# Changes to a nanobody designed against ribosomal silencing factor RsfS

The starting design was a nanobody (VHH) that rested all three CDR loops on the ribosomal silencing factor RsfS from Bacillota, covering several strands and the neighbouring helices and loops. All structures and binding changes described here were computed, not measured.

Target sequence: MENVKLDLVKKMIDEKKGENISVYDVSTTSPICSFIVIATIMNGRQGKAIADELQIIQEKLNERVKHLEGTEKDNWILIDLGDIIVHLFTQEERNRVNLDELIERVHKND

Starting nanobody: QVQLQESGGGLVQPGGSLRLSCAASGTPISYSLLGWYRQAPGKERELVASIFFIWFEDYAESVEGRFTISRDNVKNTLYLQMNSLKPEDTAMYYCRDLRRNSWGQGTQVTVSS

Backbone model:
């Protein structure tokens, strides 16, 4: 993916006070997307606010959100923007699931 | 709420094959991080294989090359194909949906001559 959309996504997460933003370039290993973005949120309300802004970005690019999973009450919100998949976790949930480590292992050992 | 039900375990000779199934109900599992875990007698439950979406497959070193995880989103079912089974693969096998922190009840796999 060209980085304009990725930059917009990262900026929006930062502006909404998402923290510890990790970006994984999976374009050489994934048949489905180019980037996975993982960020820490304080709660589901913040996560939902970020998701709503990501939908606005998608609409401005004449694209749509392919999938949204999670509500303002959840500790893990997933937003599939097509070429970028965004995962928002509370810190505790991020530690429990540790998707960062899973992605890193796949890249290192492939 | 998701409910998970494993099946396909049994007694098999070393070198044999089994295919485990985990039928899910209550919600689609297509965007979930799914995994197979196992617990041998006297040991801690350990991750065997996990799948995220349709291409992120990860395996424990002890089973890589022999086990294959997959899923069928239409049937809402997770699979574990186990080939070249060894006695050390003997364990209770569980499926798990990490997003919902849900576990199945388990299915016993016993590899013995």
């Amino acid at each position: 993916m060209e980085n304009v959309k990725l930059d917009l996504v990262k900026k929006m997460i930062d502006e909404k006070k998402g923290e510890n933003i990790s970006v994984y370039d999976v374009s050489t290993t994934s048949p489905i997307c180019s980037f996975i973005v993982i960020a820490t949120i304080m709660n589901g309300r913040q996560g939902k606010a970020i998701a709503d802004e990501l939908q606005i970005i998608q609409e401005k690019l004449n694209e749509r959100v392919k999938h949204l999973e999670g509500t303002e009450k959840d500790n893990w919100i997933l937003i599939d923007l097509g070429d970028i998949i965004v995962h928002l976790f509370t810190q505790e949930e991020r530690n429990r699931v540790n998707l960062d480590e899973l992605i890193e292992r796949v890249h290192k050992n492939d | 709420q998701v409910q998970l039900q494993e099946s396909g375990g049994g007694l098999v000779q070393p070198g044999g094959s089994l295919r485990l199934s985990c039928a899910a109900s209550g919600t689609p599992i297509s965007y979930s991080l799914l995994g197979w875990y196992r617990q041998a007698p006297g040991k801690e439950r350990e991750l065997v294989a996990s799948i995220f979406f349709i291409w992120f497959e990860d395996y424990a070193e002890s089973v890589e090359g022999r086990f294959t995880i997959s899923r069928d989103n239409v049937k809402n079912t997770l699979y574990l194909q186990m080939n070249s089974l060894k006695p050390e693969d003997t364990a209770m096998y569980y499926c798990r949906d990490l997003r919902r922190n849900s576990w199945g009840q388990g299915t016993q796999v016993t590899v013995s001559s």

Numbering is sequential along each chain and follows no antibody scheme. The binder's CDR1 placed Tyr31 on the target's strands, CDR2 laid aromatic side chains over a largely hydrophobic surface, and CDR3 pointed two arginines at target Glu69. Each mutant was made from, and compared with, the best design up to that point, called the parent sequence.

## Phe53Pro and Phe56Gly

This mutant replaced two CDR2 rings: Phe53, which lay on target Ile85, and Phe56, which touched target Val26, Ile36, Ile103 and Val106. Per the model, the pair probably lowered affinity, and it was dropped. No reliable pose emerged. Lost hydrophobic contact or an altered loop backbone could have been responsible.

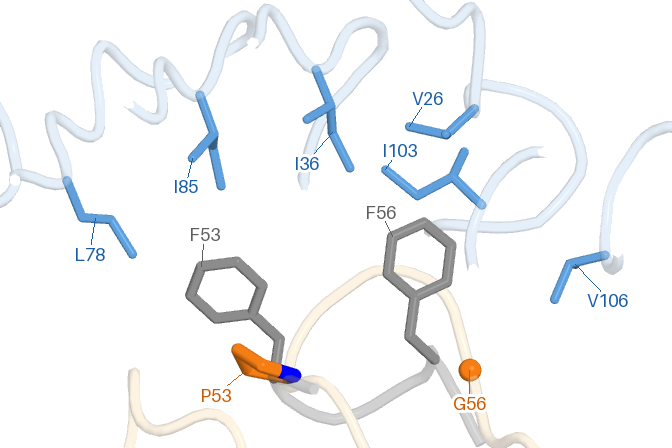
Phe53Pro and Phe56Gly, with old side chains in gray, new ones in orange, and target residues including Ile36, Ile85 and Ile103 in blue. Only one of the repeated predictions is pictured each time, with dashes for its possible hydrogen bonds; the discussion ignores those that don't recur across predictions.

## Ile54Asp

Binder Ile54, which leaned on target Ile32, became aspartate. Following this change, the binder was predicted to hold the target about as tightly as before, and the parent sequence stayed. Asp54 found no lasting partner, suggesting that the isoleucine contact had contributed little.

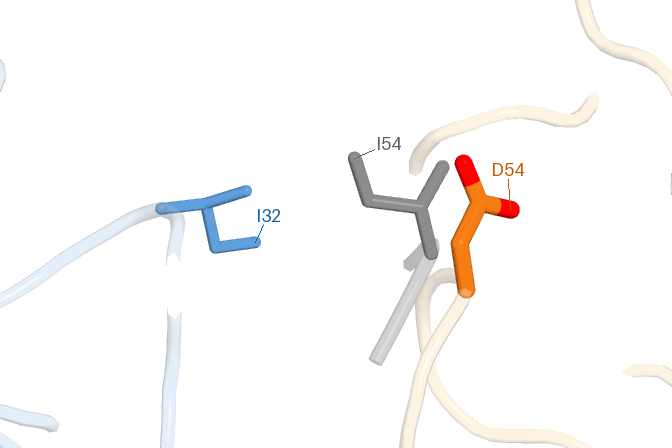
Ile54Asp beside target Ile32.

## Phe52Gly

Glycine replaced binder Phe52, whose ring met target His87 and Leu99. The computed result was weaker binding, so the change was set aside. The mutant could not be placed with confidence, perhaps because this arrangement of CDR2 relied on the ring for support.

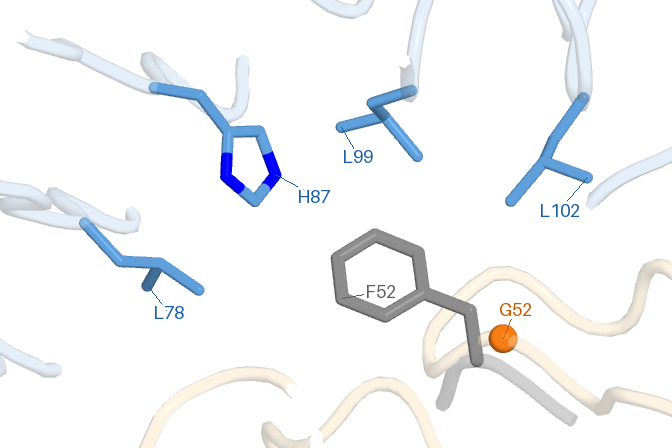
Phe52Gly among target Leu78, His87, Leu99 and Leu102.

## Tyr31Val

Binder Tyr31 lay against target His67, Leu78 and Asp80 and hydrogen-bonded to Asp80. With valine there, the binder was expected to bind less avidly, and tyrosine was retained. The pose became uncertain. Valine is short and has no hydroxyl, so it probably could replace neither the ring's packing nor the hydrogen bond.

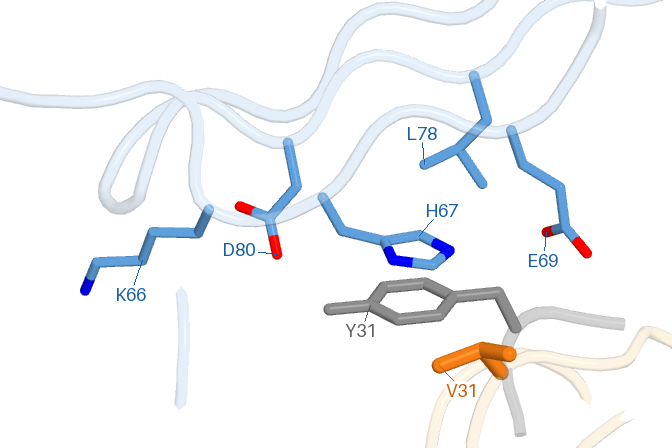
Tyr31Val near target His67, Leu78 and Asp80.

## Phe52Gly, Ile54Asp, Trp55Met and Phe56Gly

Four CDR2 residues changed together. Phe52 had touched target His87 and Leu99, while Ile54 had met target Ile32. Trp55 had covered the target loop from Ser30 to Ile32, and Phe56 had sat among target Val26, Ile36, Ile103 and Val106. Per the model, the combination probably boosted affinity greatly, and it became the parent sequence.

The pose shifted. Binder Met55 now lay on the target's helical Leu99, Leu102 and Ile103, a hydrophobic patch suited to its flexible, nonpolar side chain. Asp54 sat against target Ile36 and Ile85 and hydrogen-bonded to His87. Neither glycine held a steady contact, while binder Asp58 added packing against its salt-bridge partner, target Arg105.

Alone, Phe52Gly had been unfavorable and Ile54Asp neutral, so these changes appeared to depend on their neighbours. Removing several bulky rings may have let the loop settle differently, but no single change could be credited.

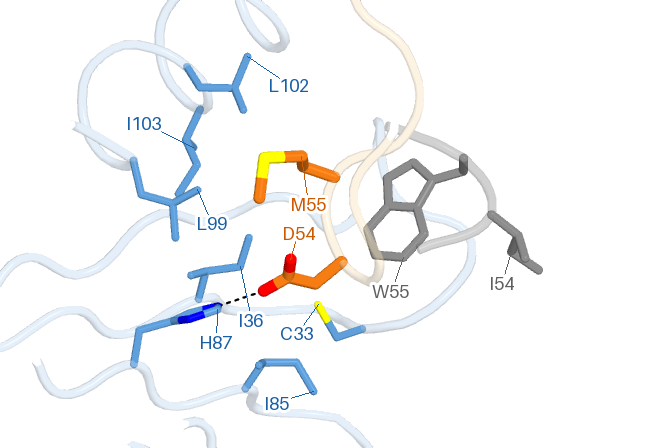
Trp55Met and Ile54Asp, with the old binder laid onto the new pose, near target Ile36, Ile85, His87, Leu99, Leu102 and Ile103.

## Tyr31Leu and Arg99Leu

Leucine replaced both binder Tyr31, the partner of target Asp80, and binder Arg99. The arginine had formed a salt bridge with target Glu69 and lain along target Trp76, hydrogen-bonding to its backbone. Following these changes, the binder was predicted to bind far less tightly, and neither was kept. There was no dependable pose. Leucine's side chain cannot make any of those polar bonds, which plausibly explained the loss.

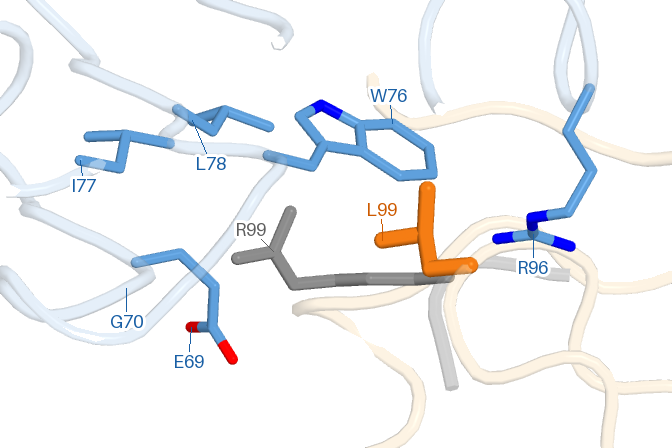
Arg99Leu, with the mutant laid onto the earlier pose, near target Glu69, Trp76 and Leu78.

## Tyr31Ser and Arg100Lys

Binder Tyr31, on target His67, Leu78 and Asp80, became serine, while binder Arg100, salt-bridged to target Glu69, became lysine. The modelled result was a large loss of binding, and the parent sequence stood. The binder's placement was unresolved. Since lysine preserved the charge, the missing tyrosine ring seemed the likelier cause, although this mutant did not separate the two.

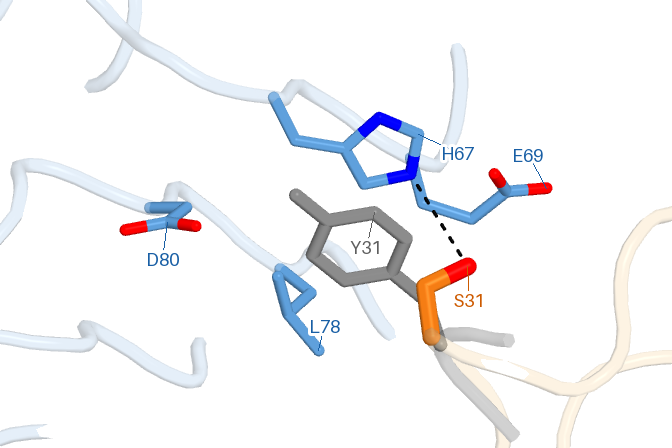
Tyr31Ser with target His67, Glu69, Leu78 and Asp80.

## Asn101Leu

Binder Asn101 only grazed target Arg96. With leucine in its place, the binder was expected to bind less avidly, so asparagine stayed. Leu101 made the same marginal contact, leaving the decline unexplained by the interface.

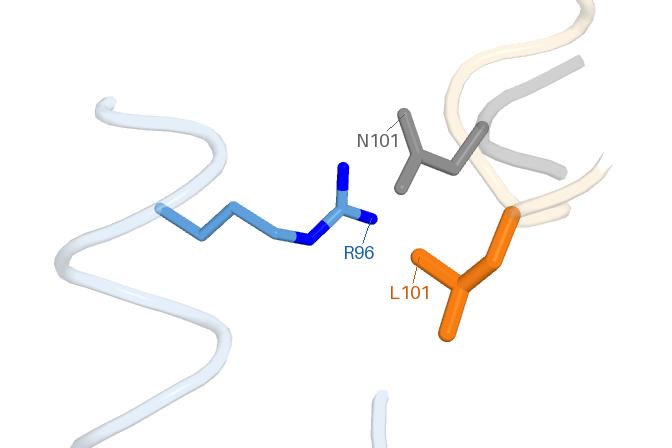
Asn101Leu beside target Arg96.

## Leu33Pro, Phe53Leu, Asp54Ser and Arg99Ser

These changes spanned all three loops. In the parent sequence, binder Leu33 touched target Trp76 and Leu102, and Phe53 touched target Ile32, Asp80 and Ile85. Asp54 bonded to target His87, and Arg99 held target Glu69 and Trp76. Per the model, the set probably lowered affinity sharply, and it was discarded.

The binder took a different pose. Pro33 met target Leu99 and Leu102, Leu53 met target Ile36 and Leu99, and Ser54 merely brushed target Val26, Thr29 and Ile103. Binder Ser99 retained only target Trp76. The new hydrophobic contacts apparently did not make up for the packing and polar bonds surrendered.

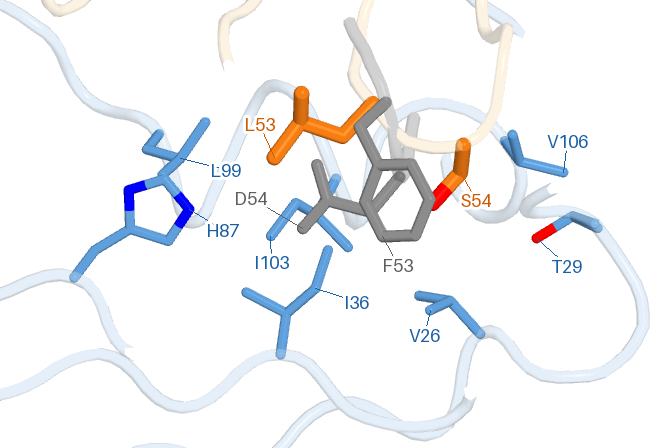
Asp54Ser and Phe53Leu, with the old binder laid onto the new pose, near target Val26, Thr29, Ile36, His87 and Leu99.

## Arg100Trp

Tryptophan replaced binder Arg100, which had paired with target Glu69. Following this change, predicted binding was far weaker, and the parent sequence was retained. Trp100 scarcely reached the glutamate, though binder Asp58 gained contact with target Val106. Trading a positive charge for a bulky neutral ring beside an acidic part of the target was the likely cost.

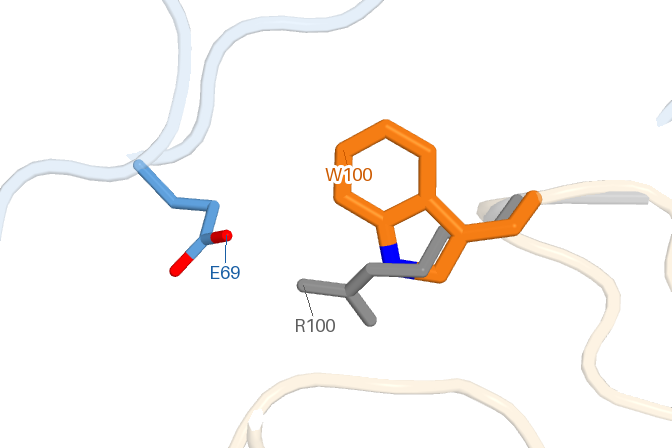
Arg100Trp beside target Glu69.

## Ser32His

Binder Ser32 in CDR1, which had no consistent contact with the target, became histidine. The computed result was an improvement in binding, and this mutant became the parent sequence.

His32 rested against target Glu69 and hydrogen-bonded to it, probably because the longer polar side chain spanned a gap that serine could not. Binder Asp58 also reached target Val106. Meanwhile, binder Arg100 lost its salt bridge to Glu69, suggesting that this bridge was dispensable once histidine engaged the glutamate.

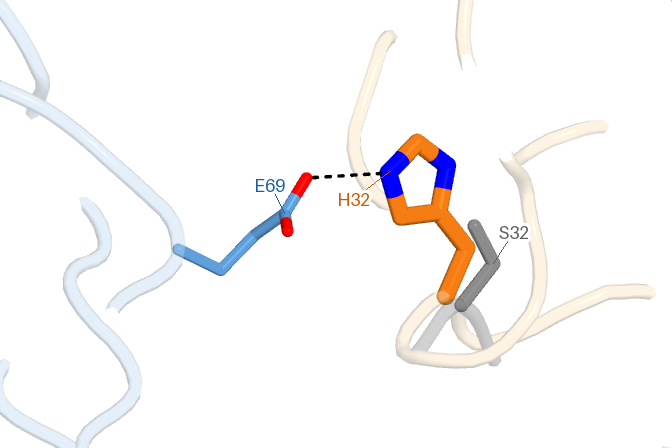
Ser32His beside target Glu69.

## Met55Arg

Binder Met55 occupied the patch formed by target Leu99, Leu102 and Ile103. With arginine there, the binder was expected to bind much less avidly, and methionine was kept.

Arg55 left the patch for target Ile32. Binder Asp54 gave up target Ile85 and His87, hydrogen-bonding instead to target Ser30 and His107, and binder Phe53 lost target Asp80. The cost of burying a charge among aliphatic side chains probably displaced the loop.

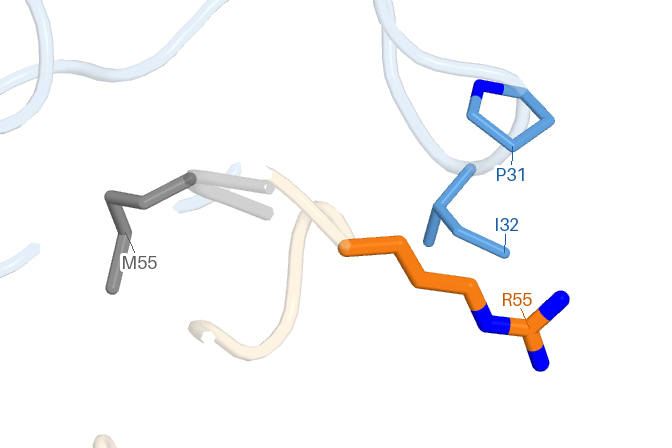
Met55Arg, with the old binder laid onto the new pose, near target Pro31 and Ile32.

## Tyr31Leu, His32Arg, Phe53Tyr and Arg99Lys

Before these changes, binder Tyr31 bonded to target Asp80, His32 to target Glu69, and Arg99 to both target Glu69 and Trp76. Phe53 lay on target Ile32, Asp80 and Ile85. Per the model, the four together probably cut affinity severely, and none was carried forward. No trustworthy pose was obtained. Disturbing several hydrogen bonds at once may have outweighed the conservative character of Phe53Tyr and Arg99Lys.

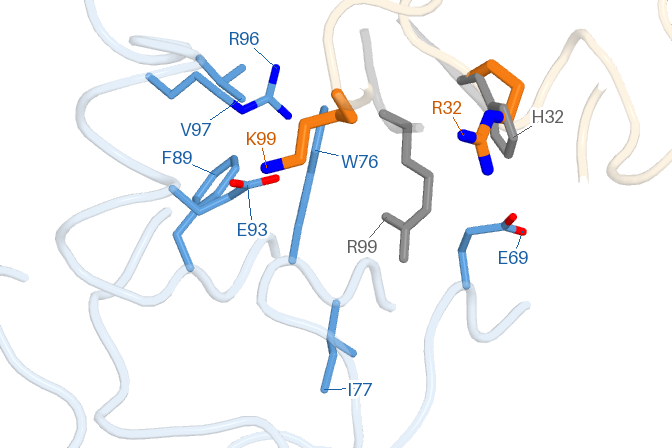
Arg99Lys and His32Arg, with the mutant laid onto the earlier pose, near target Glu69, Trp76, Glu93 and Arg96.

## Leu98Ile and Arg100Lys

In CDR3, Leu98 made a backbone hydrogen bond with target Arg96, and Arg100 by now only skimmed target Asp74. Following their replacement by isoleucine and lysine, the binder was predicted to bind more tightly, and both changes entered the parent sequence.

Ile98 preserved the backbone bond, and Lys100 had no stable partner. Binder Arg99 lost its salt bridge with target Glu69 but kept its packing and its hydrogen bonds to the target backbone. These contacts did not account for the gain.

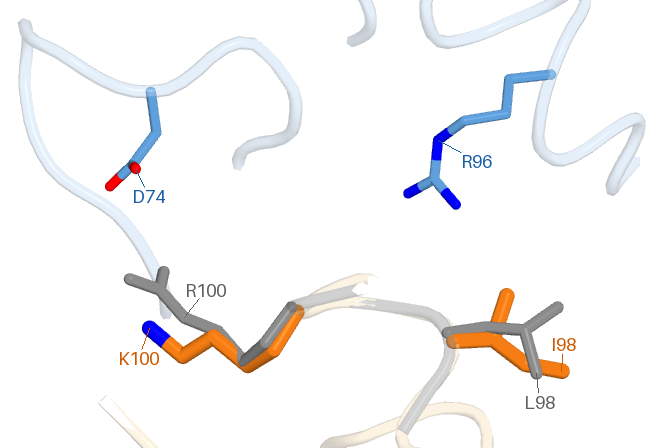
Leu98Ile and Arg100Lys with target Asp74 and Arg96.

## Asp54Ser, Met55Phe, Gly56Leu and Arg99Leu

Binder Asp54 had engaged target Ile36, Ile85 and His87, and Met55 had covered the helical hydrophobic patch. Gly56 had hardly reached target Val106 and His107, while Arg99 had bonded to the backbone of target Glu69 and Trp76. The modelled result of changing all four was a large loss of binding, and the mutant was dropped.

In a shifted pose, Ser54 lacked a steady contact, Phe55 moved to target Ser30 and Pro31, and Leu56 took up target Leu102, Ile103 and Val106. The binder's new Leu99 touched target Trp76, Phe89 and Val97, and Lys100 paired with target Glu69. Binder Leu33, Phe53 and Asp58 lost target Trp76, Asp80 and Val106, respectively. CDR2 thus resembled its starting arrangement, hinting that bulk at positions 55 and 56 worked against the more favorable seating.

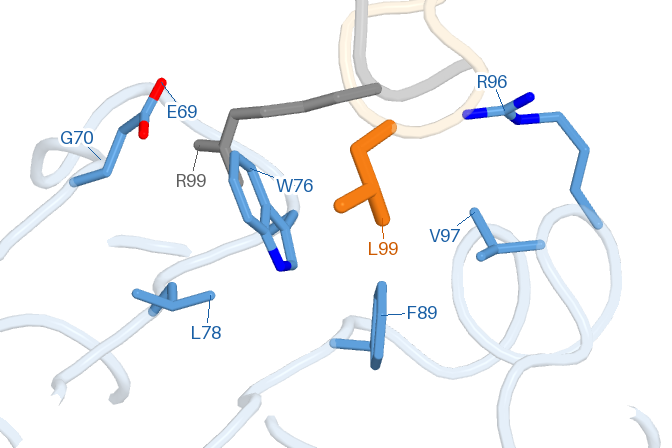
Arg99Leu among target Glu69, Trp76, Phe89 and Val97.

## Tyr31Arg and Leu33Ile

Binder Tyr31 contacted target His67, Glu69, Leu78 and Asp80, and Leu33 touched target Trp76 and Leu102. With arginine and isoleucine in their places, the binder was expected to bind far less avidly, and the parent sequence stood.

Ile33 kept the same partners. Arg31 touched target His67 and formed a salt bridge with Asp80 but no longer covered Leu78 or Glu69. Binder His32 and Arg99 also lost part of their hold on Glu69, and Asp58 left target Val106. A charge pair appeared to be a poor substitute for the tyrosine's broad ring.

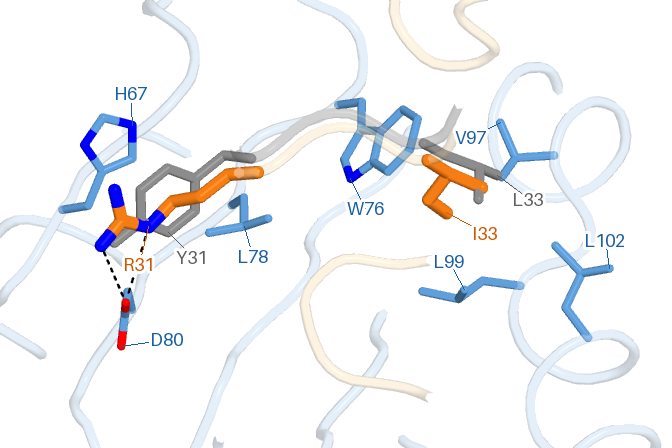
Tyr31Arg and Leu33Ile near target His67, Trp76, Leu78, Asp80 and Leu102.

## The best design and what the predictions favored

The best design carried Ser32His, Phe52Gly, Ile54Asp, Trp55Met, Phe56Gly, Leu98Ile and Arg100Lys. It had a confidently modelled interface and was predicted to bind far better than the starting nanobody.

Its sequence: QVQLQESGGGLVQPGGSLRLSCAASGTPISYHLLGWYRQAPGKERELVASIGFDMGEDYAESVEGRFTISRDNVKNTLYLQMNSLKPEDTAMYYCRDIRKNSWGQGTQVTVSS

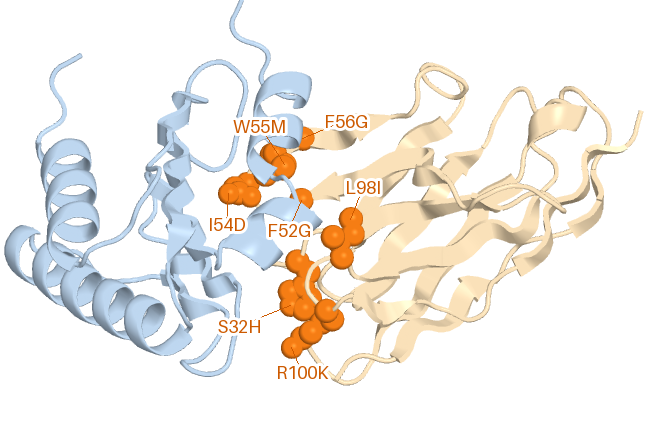
The whole final complex, with the target in pale blue, the binder in pale orange and side chains that differ from the start as orange spheres.

In CDR1, the predictions favored Tyr31, whose ring covered target His67 and Leu78 while it bonded to Asp80. Every mutant lacking it fared worse, although only valine was tried alone. Beside it, they favored a hydrogen-bonding histidine at position 32 for target Glu69, with aliphatic Leu33 against target Trp76 and Leu102.

In CDR2, they favored a combination: Asp54 bonding to target His87, flexible and nonpolar Met55 on target Leu99, Leu102 and Ile103, and glycines at 52 and 56. Phe53 supplied further packing, and acidic Asp58 paired with target Arg105.

In CDR3, they favored Arg99 bonding to the backbone of target Glu69 and Trp76, together with Ile98 and its backbone bond to target Arg96, a basic residue at 100, and asparagine over leucine at 101. Arg99 was only ever replaced alongside other changes, so its individual importance remained an inference.

The predictions argued against removing the ring at binder position 31, putting a positive charge at 55, placing a bulky neutral ring at 100, or trading the polar anchors at 54 and 99 for more hydrophobic contact.